Designing a nanobody against the RelE toxin

How can a binder cover greasy, aromatic side chains while accommodating the charged and polar ones beside them? That is the problem posed by a largely helical site on the addiction module toxin RelE, from an unclassified Bacteroides. The binder here is a nanobody. None of these designs has been made or tested, and both the structures and the binding effects are computed.

Target sequence: MIRRIIFHKHHFLEFYQNLDSEVQEKIEYVFYIIRNSEIIPSKFFKSLEGAEGLYEIRIQFSNNIFRIFCFFDEDHIVILLHGLQKKSQKLLKKEIIKAAYLRQEYYREKGIKKS

Starting nanobody: EVQLVESGGGLVQPGGSLRLSCAASGFTFSNYLMSWVRQAPGKGLEWVSYILPRGVLTNYADSVKGRFTISRDNSKNTLYLQMNSLRAEDTASYYCARGVLDNNGRLVWGQGTLVTVSS

Predicted starting complex, target first:
Amino acid sequence: MIRRIIFHKHHFLEFYQNLDSEVQEKIEYVFYIIRNSEIIPSKFFKSLEGAEGLYEIRIQFSNNIFRIFCFFDEDHIVILLHGLQKKSQKLLKKEIIKAAYLRQEYYREKGIKKS
Amino acid sequence: EVQLVESGGGLVQPGGSLRLSCAASGFTFSNYLMSWVRQAPGKGLEWVSYILPRGVLTNYADSVKGRFTISRDNSKNTLYLQMNSLRAEDTASYYCARGVLDNNGRLVWGQGTLVTVSS
Repeated sequence: MIRRIIFHKHHFLEFYQNLDSEVQEKIEYVFYIIRNSEIIPSKFFKSLEGAEGLYEIRIQFSNNIFRIFCFFDEDHIVILLHGLQKKSQKLLKKEIIKAAYLRQEYYREKGIKKS
Repeated sequence: EVQLVESGGGLVQPGGSLRLSCAASGFTFSNYLMSWVRQAPGKGLEWVSYILPRGVLTNYADSVKGRFTISRDNSKNTLYLQMNSLRAEDTASYYCARGVLDNNGRLVWGQGTLVTVSS
């Protein structure tokens, strides 16, 4: 294992737990690749334009693309939330803003976790 | 129908260990994210850990990281929580749950098993 994946709260998991088993299996496969591969194939992992330090994990299943917003903290990838597939740029910007807010929340909580 | 039955709780000294088990029935266990939650006396529910359906990922509350280990055996429909280096603040009823702790009707949980850590 080269990288750890952690989830910030339950935002992504609430979405994930309601997906069909086949979609869940594909997501778990991509997570396995991210944890264990020296180089993550760019088809699964891309930086987000206009949002420094934010990334998306991309999972294609049939005609759908599932997006998972995340970022690096040390040797961890922190999963923030899912994104909707095939959207207007307006909705994509809204999701990115929410992801950035959740990253800020993560760091605020990390700074007080000893208390 | 859908049933989750926890076992393995008891009285233990600080620094001790316990292993909790949760027997699942009435559903296809291997298809579900499973979690442990706990409730200390007089307090609300607190998330402890979860594990994805095929066990690829696990995650833990900061208060238990490095001390507790969640695992599952999908061939036996059983969820486990290995608890090491137990502390007084770990005293609680521990519940096996299907899904993550949230606000909808998709969370199914058992009767719980009591863990008491006392010197």

Residues are numbered sequentially along each chain, without an antibody numbering scheme. The target offers F7, L13, Y16 and F31 for nonpolar packing, alongside S21, Q24, E25 and E28. The nanobody meets them mostly through CDR2, the second of its three binding loops. Each candidate is compared with the parent sequence, meaning the best design so far.

Does L to V at position 52 make the nanobody bind better or worse than the parent sequence?

Prediction: Worse; binding drops. In the parent, this CDR2 leucine rests against the target's F7, Y16, E28 and F31. The candidate has no reliably modelled binding position, so its contacts are unknown. Valine may be too short to reach across this aromatic patch.

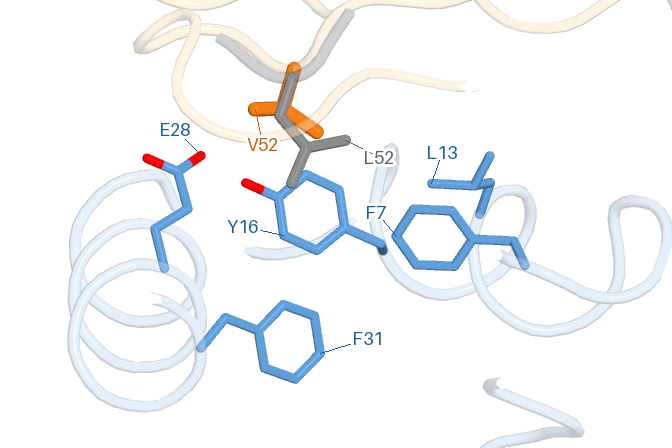
L to V at position 52 beside target F7, L13, Y16, E28 and F31, with the old side chain gray, the new one orange and the target's residues blue. In every panel, a dashed line is a polar contact in that particular model; the description keeps to bonds found in a majority of the models.

In what direction, if any, would L to F at position 33 move binding?

Prediction: Downward. The CDR1 leucine touches the target's L13, whereas the phenylalanine candidate cannot be placed with confidence. Both residues are hydrophobic, so the ring's bulk or shape may be the obstacle.

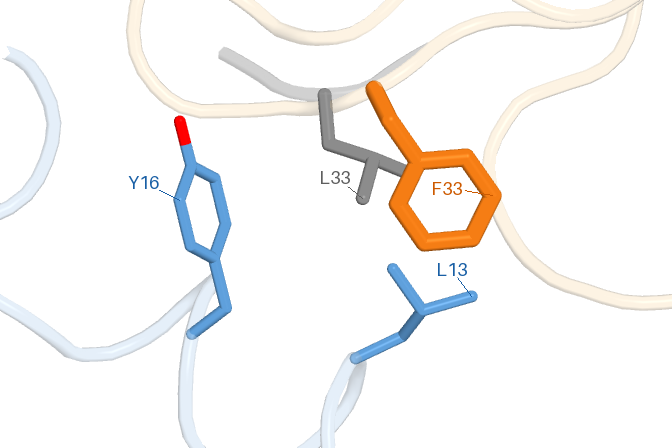
L to F at position 33, with target L13 and Y16.

Might V to A at position 56 be expected to strengthen binding or weaken it?

Prediction: Poorer binding is expected. This CDR2 valine lies against the target's Y32, and its backbone hydrogen-bonds to the target's R35. No dependable complex emerges with alanine, which has the same backbone groups but plausibly offers the tyrosine too little surface.

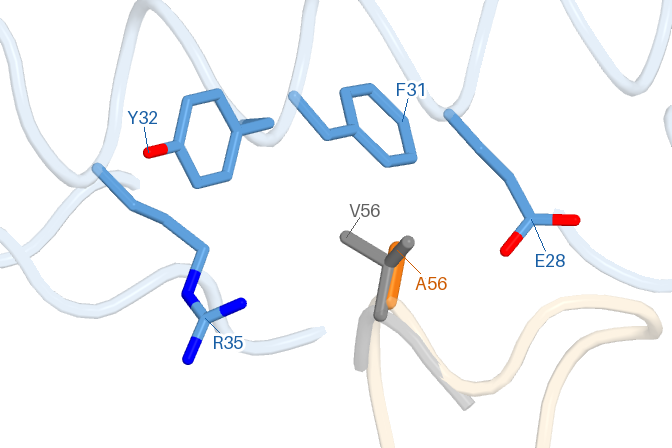
V to A at position 56, with target E28, F31, Y32 and R35.

Suppose we introduce R to F at position 54. What happens to binding?

Prediction: Binding increases. The CDR2 arginine lies along the target's E25 and E28, making a salt bridge and a backbone hydrogen bond to E28. Phenylalanine gives up the salt bridge, keeps the rest and extends to the target's S21 and Q24. The nanobody shifts, and its V56 gains a backbone hydrogen bond to E28. Meanwhile binder Y50 leaves target L13, and binder V100 loses its contact with target H10 and its backbone bond to target Q17.

Polar side chains have carbon stretches that a ring can cover, and that packing may be worth more than a salt bridge competing with water. This candidate becomes the parent sequence.

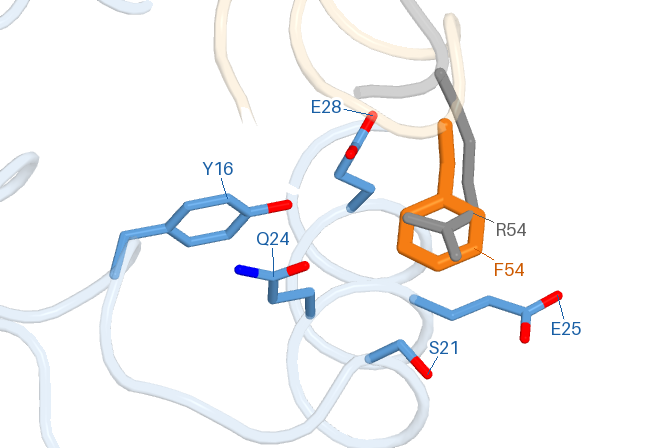
R to F at position 54, with target Y16, S21, Q24, E25 and E28.

In which direction does V to I at position 100 push binding?

Prediction: Downward. In the new parent, this CDR3 valine has no consistent partner. Isoleucine reaches the target's H10 and L13, but binder N59 loses a hydrogen bond to the backbone of target I5. The local gain may come at the cost of the fit elsewhere.

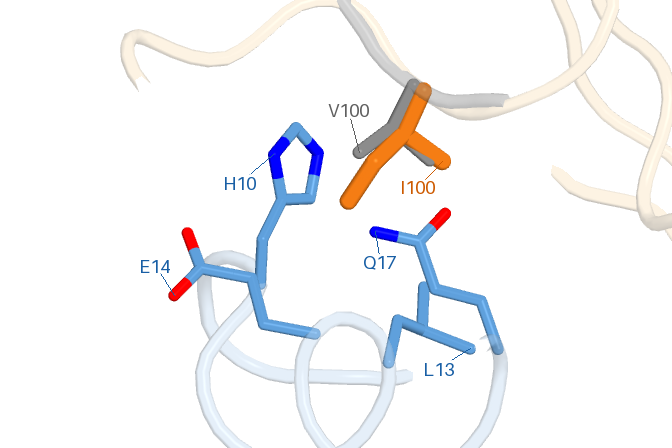
V to I at position 100, with target H10, L13, E14 and Q17 and the old binder laid onto the new pose.

Were the nanobody to carry L to T at position 52, how would it fare?

Prediction: Likely worse than the parent. Threonine trades leucine's packing against target F7, E28 and F31 for a hydrogen bond to E28, and binder F54 loses touch with target S21. As with valine, a short side chain seems to leave the aromatic patch uncovered, and the polar bond does not appear to compensate.

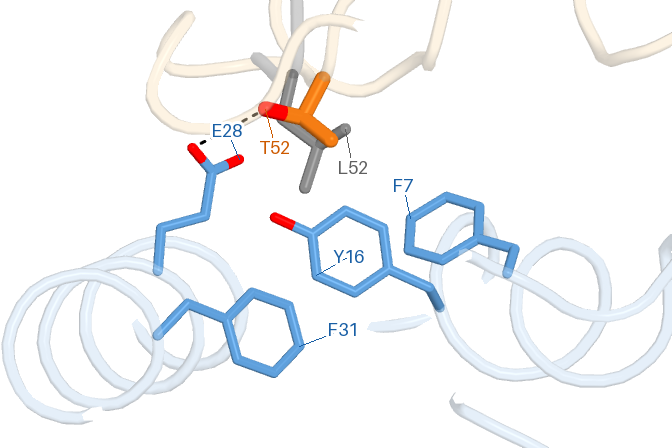
L to T at position 52, with target F7, Y16, E28 and F31.

Does Y to S at the nanobody's position 32 give better or worse binding?

Prediction: Much worse; binding drops sharply. This CDR1 tyrosine only grazes the target's Q17, yet with serine the complex is no longer confidently modelled. So light a contact does not explain the loss. The ring may help support the binder's own loops.

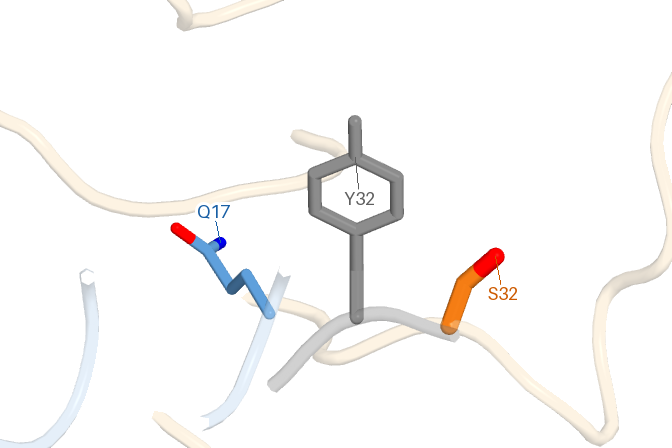
Y to S at binder position 32, with target Q17.

In what direction, if any, would F to S at position 54 move binding?

Prediction: Downward. Serine keeps the backbone bond to target E28 and adds a side-chain hydrogen bond to it, but gives up the ring's packing along S21, Q24, E25 and E28. As the nanobody shifts, its N31, Y50 and V100 regain target S21, L13 and H10, respectively. However, binder L52 leaves target F31, and binder V56 loses both its packing and its bond to E28. A close CDR2 fit appears to matter more than the recovered contacts.

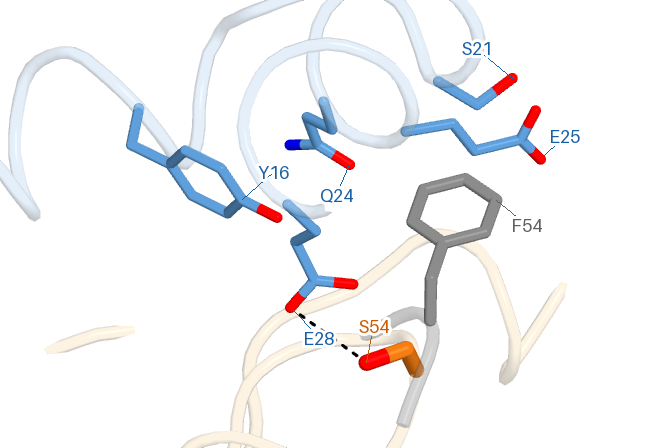
F to S at position 54, with target Y16, S21, Q24, E25 and E28.

Might L to R at position 33 be expected to strengthen binding or weaken it?

Prediction: Far poorer binding is expected. The leucine now sits against the target's F7 and L13, and the arginine candidate finds no convincing placement. Burying a charge among nonpolar groups is probably costly. Together with the phenylalanine result, this suggests a spot suited to a medium-sized aliphatic residue.

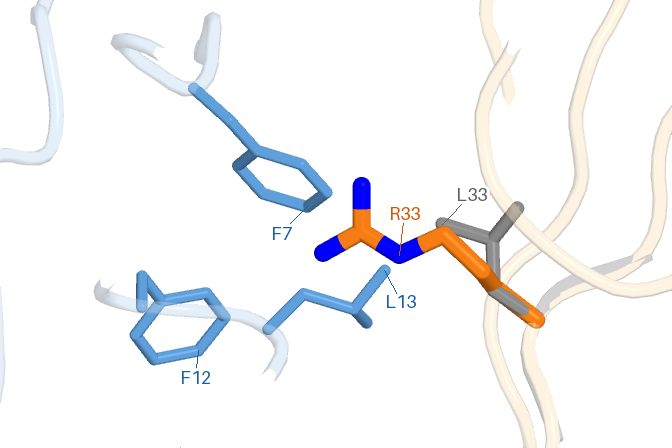
L to R at position 33, with target F7, F12 and L13 and the variant laid onto the earlier design's pose.

Suppose we introduce F to Y at position 54. What happens to binding?

Prediction: Binding decreases greatly. Adding just a hydroxyl to the ring that covers target S21, Q24, E25 and E28 leaves the binding position uncertain. The hydroxyl might crowd the helix or lack a partner, though there are no reliable contacts to confirm either.

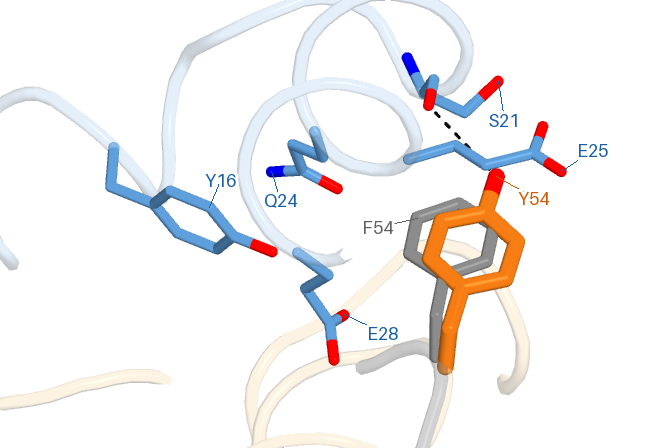
F to Y at position 54, with target Y16, S21, Q24, E25 and E28.

In which direction does N to V at position 103 push binding?

Prediction: Steeply downward. The CDR3 asparagine touches the target's H10, while valine yields no trustworthy complex. Valine branches close to the backbone and may restrict a loop shape that asparagine allows.

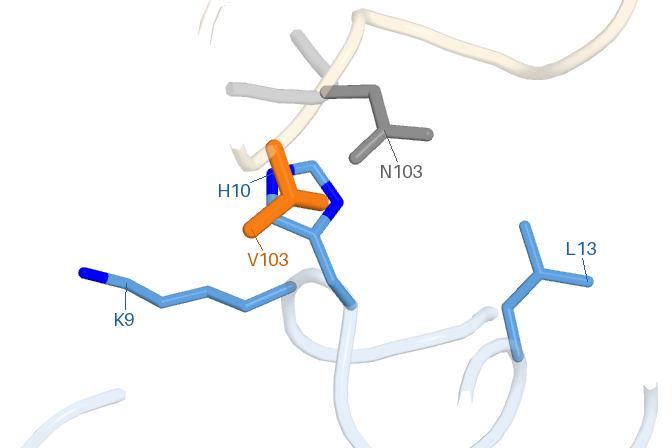
N to V at position 103, with target K9, H10 and L13 and the variant laid onto the earlier design's pose.

Were the nanobody to carry F to L at position 54, how would it fare?

Prediction: Likely worse than the parent. Phenylalanine's spread from target S21 to E28 gives way to an unresolved binding position. Hydrophobicity alone seems insufficient. The comparisons with arginine, serine, tyrosine and leucine point to a flat ring with no polar tip.

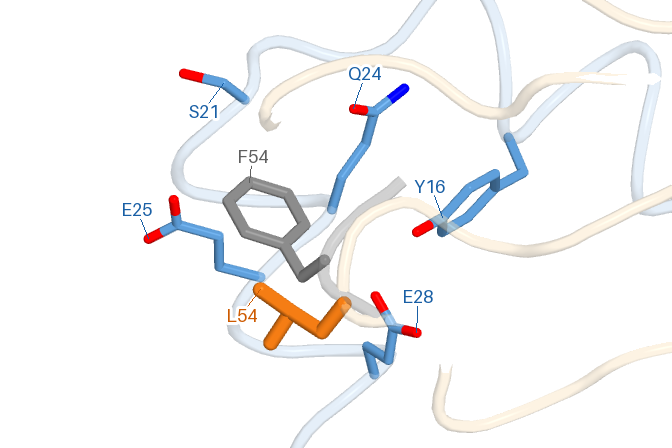
F to L at position 54, with target Y16, S21, Q24, E25 and E28.

Does R to Q at position 106 give better or worse binding?

Prediction: Much worse; binding drops sharply. This CDR3 arginine makes no lasting contact with the target, but the glutamine candidate cannot be positioned reliably. The contacts offer no explanation, although a role in loop shape or longer-range charge attraction is possible.

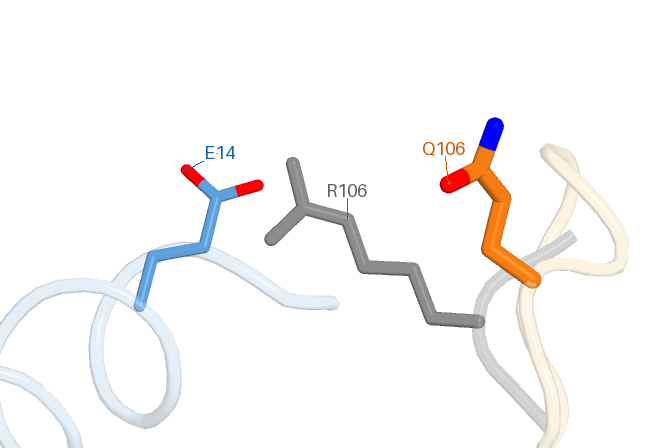
R to Q at position 106, with target E14.

In what direction, if any, would L to W at position 52 move binding?

Prediction: Strongly upward. Tryptophan keeps leucine's contacts with target F7, E28 and F31 and adds F12 and Y16. Binder L33 also reaches Y16. Binder L57 leaves target I5 and F7 and gains packing and a backbone hydrogen bond at E28, while binder F54 stops packing against that glutamate.

The broad double ring appears to fill an aromatic hollow that leucine only partly occupies, which also fits the losses with the smaller valine and threonine. This candidate becomes the parent sequence, carrying both W52 and F54.

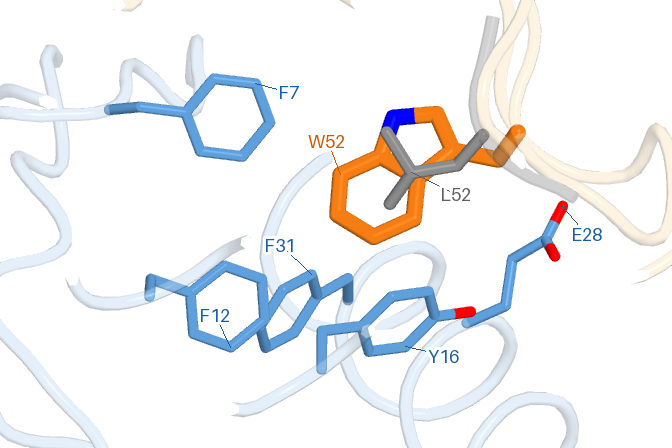
L to W at position 52, with target F7, F12, Y16, E28 and F31.

Might P to I at position 53 be expected to strengthen binding or weaken it?

Prediction: Far poorer binding is expected. Isoleucine touches the target's Y16 just as this CDR2 proline does. Binder F54 even regains packing on target E28, and binder D62 forms a salt bridge with target R4, although binder K65 brings a like charge near that arginine. These changes do not readily account for so large a drop. Proline's rigid backbone may hold the loop in shape between W52 and F54.

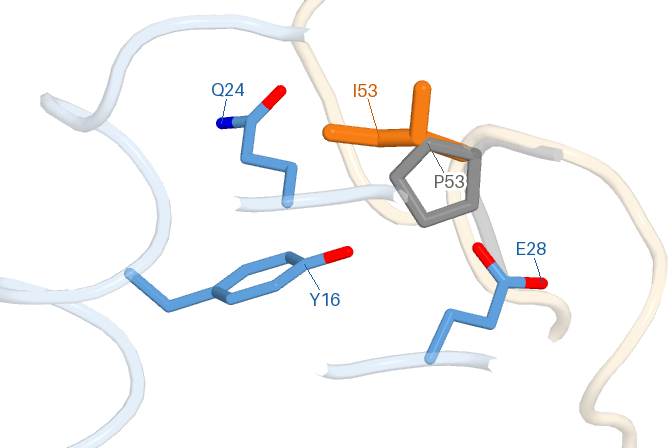
P to I at position 53, with target Y16, Q24 and E28.

Suppose we introduce P to R at position 53. What happens to binding?

Prediction: Binding decreases greatly. Proline rests on the target's Y16, whereas arginine produces no credible binding arrangement. Since a nonpolar and a charged replacement both fare badly, losing proline's constraint is a plausible shared cause.

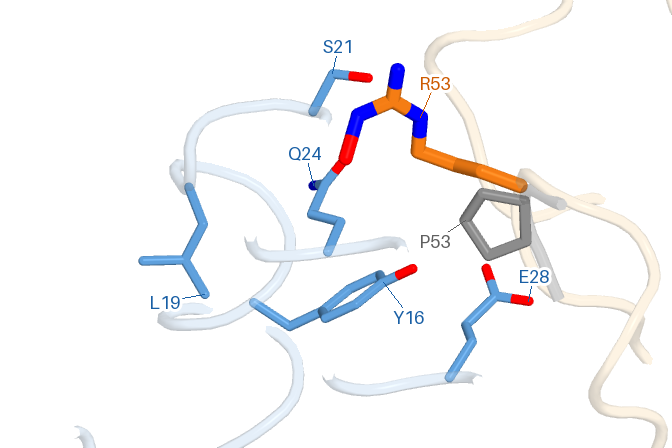
P to R at position 53, with target Y16, L19, S21, Q24 and E28.

In which direction does N to Y at position 103 push binding?

Prediction: Nowhere; it stays about the same. In this parent, asparagine touches the target's H10 and L13, and tyrosine exchanges them for F7 in what looks like an even trade. Tolerance of tyrosine suggests that valine's trouble is shape more than size, though valine was tried in an earlier parent. The mutation is not carried forward.

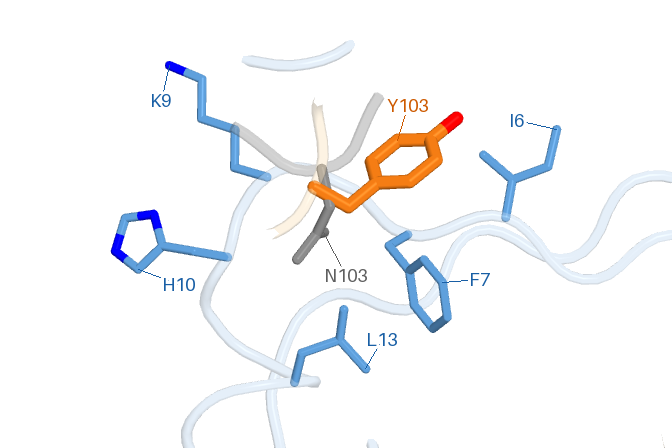
N to Y at position 103, with target I6, F7, K9, H10 and L13.

The best design overall carries R to F at position 54 and L to W at position 52. It is predicted to bind far better than the starting nanobody, and its interface is confidently modelled.

Final nanobody: EVQLVESGGGLVQPGGSLRLSCAASGFTFSNYLMSWVRQAPGKGLEWVSYIWPFGVLTNYADSVKGRFTISRDNSKNTLYLQMNSLRAEDTASYYCARGVLDNNGRLVWGQGTLVTVSS

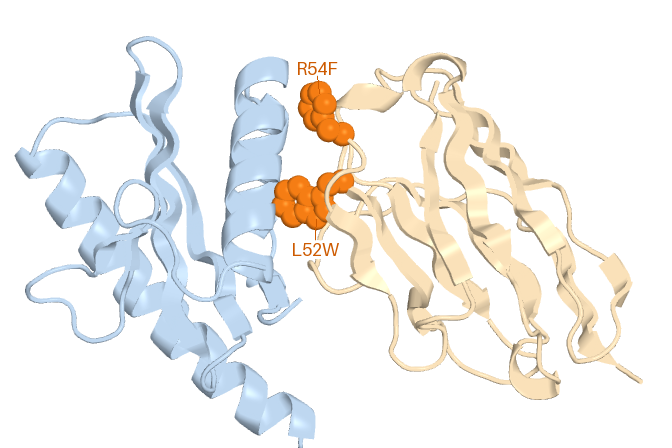
The whole final complex, with the target pale blue, the binder pale orange and the side chains that differ from the start as orange spheres.

So what does this target want? The predictions favor an interface carried by CDR2, with a large aromatic at binder position 52 against target F7, F12, Y16, E28 and F31, proline at 53 against Y16, and phenylalanine at 54 along S21, Q24 and E25. Target E28 takes hydrogen bonds from the backbone of binder residues 54 to 57, with no salt bridge, and target R35 bonds to the backbone of binder T58. Binder V56 and L57 add aliphatic packing around target Y32, and binder L33 covers target F7, L13 and Y16.

The predictions also favor keeping the binder's Y32, V100 and R106 despite their sparse contacts, with asparagine or tyrosine at 103. They argue against shrinking 52 or 56, replacing proline at 53 or phenylalanine at 54, putting a ring or a positive charge at 33, or using valine at 103. On this site, they favor well-fitted nonpolar side chains on a loop whose backbone supplies the hydrogen bonds.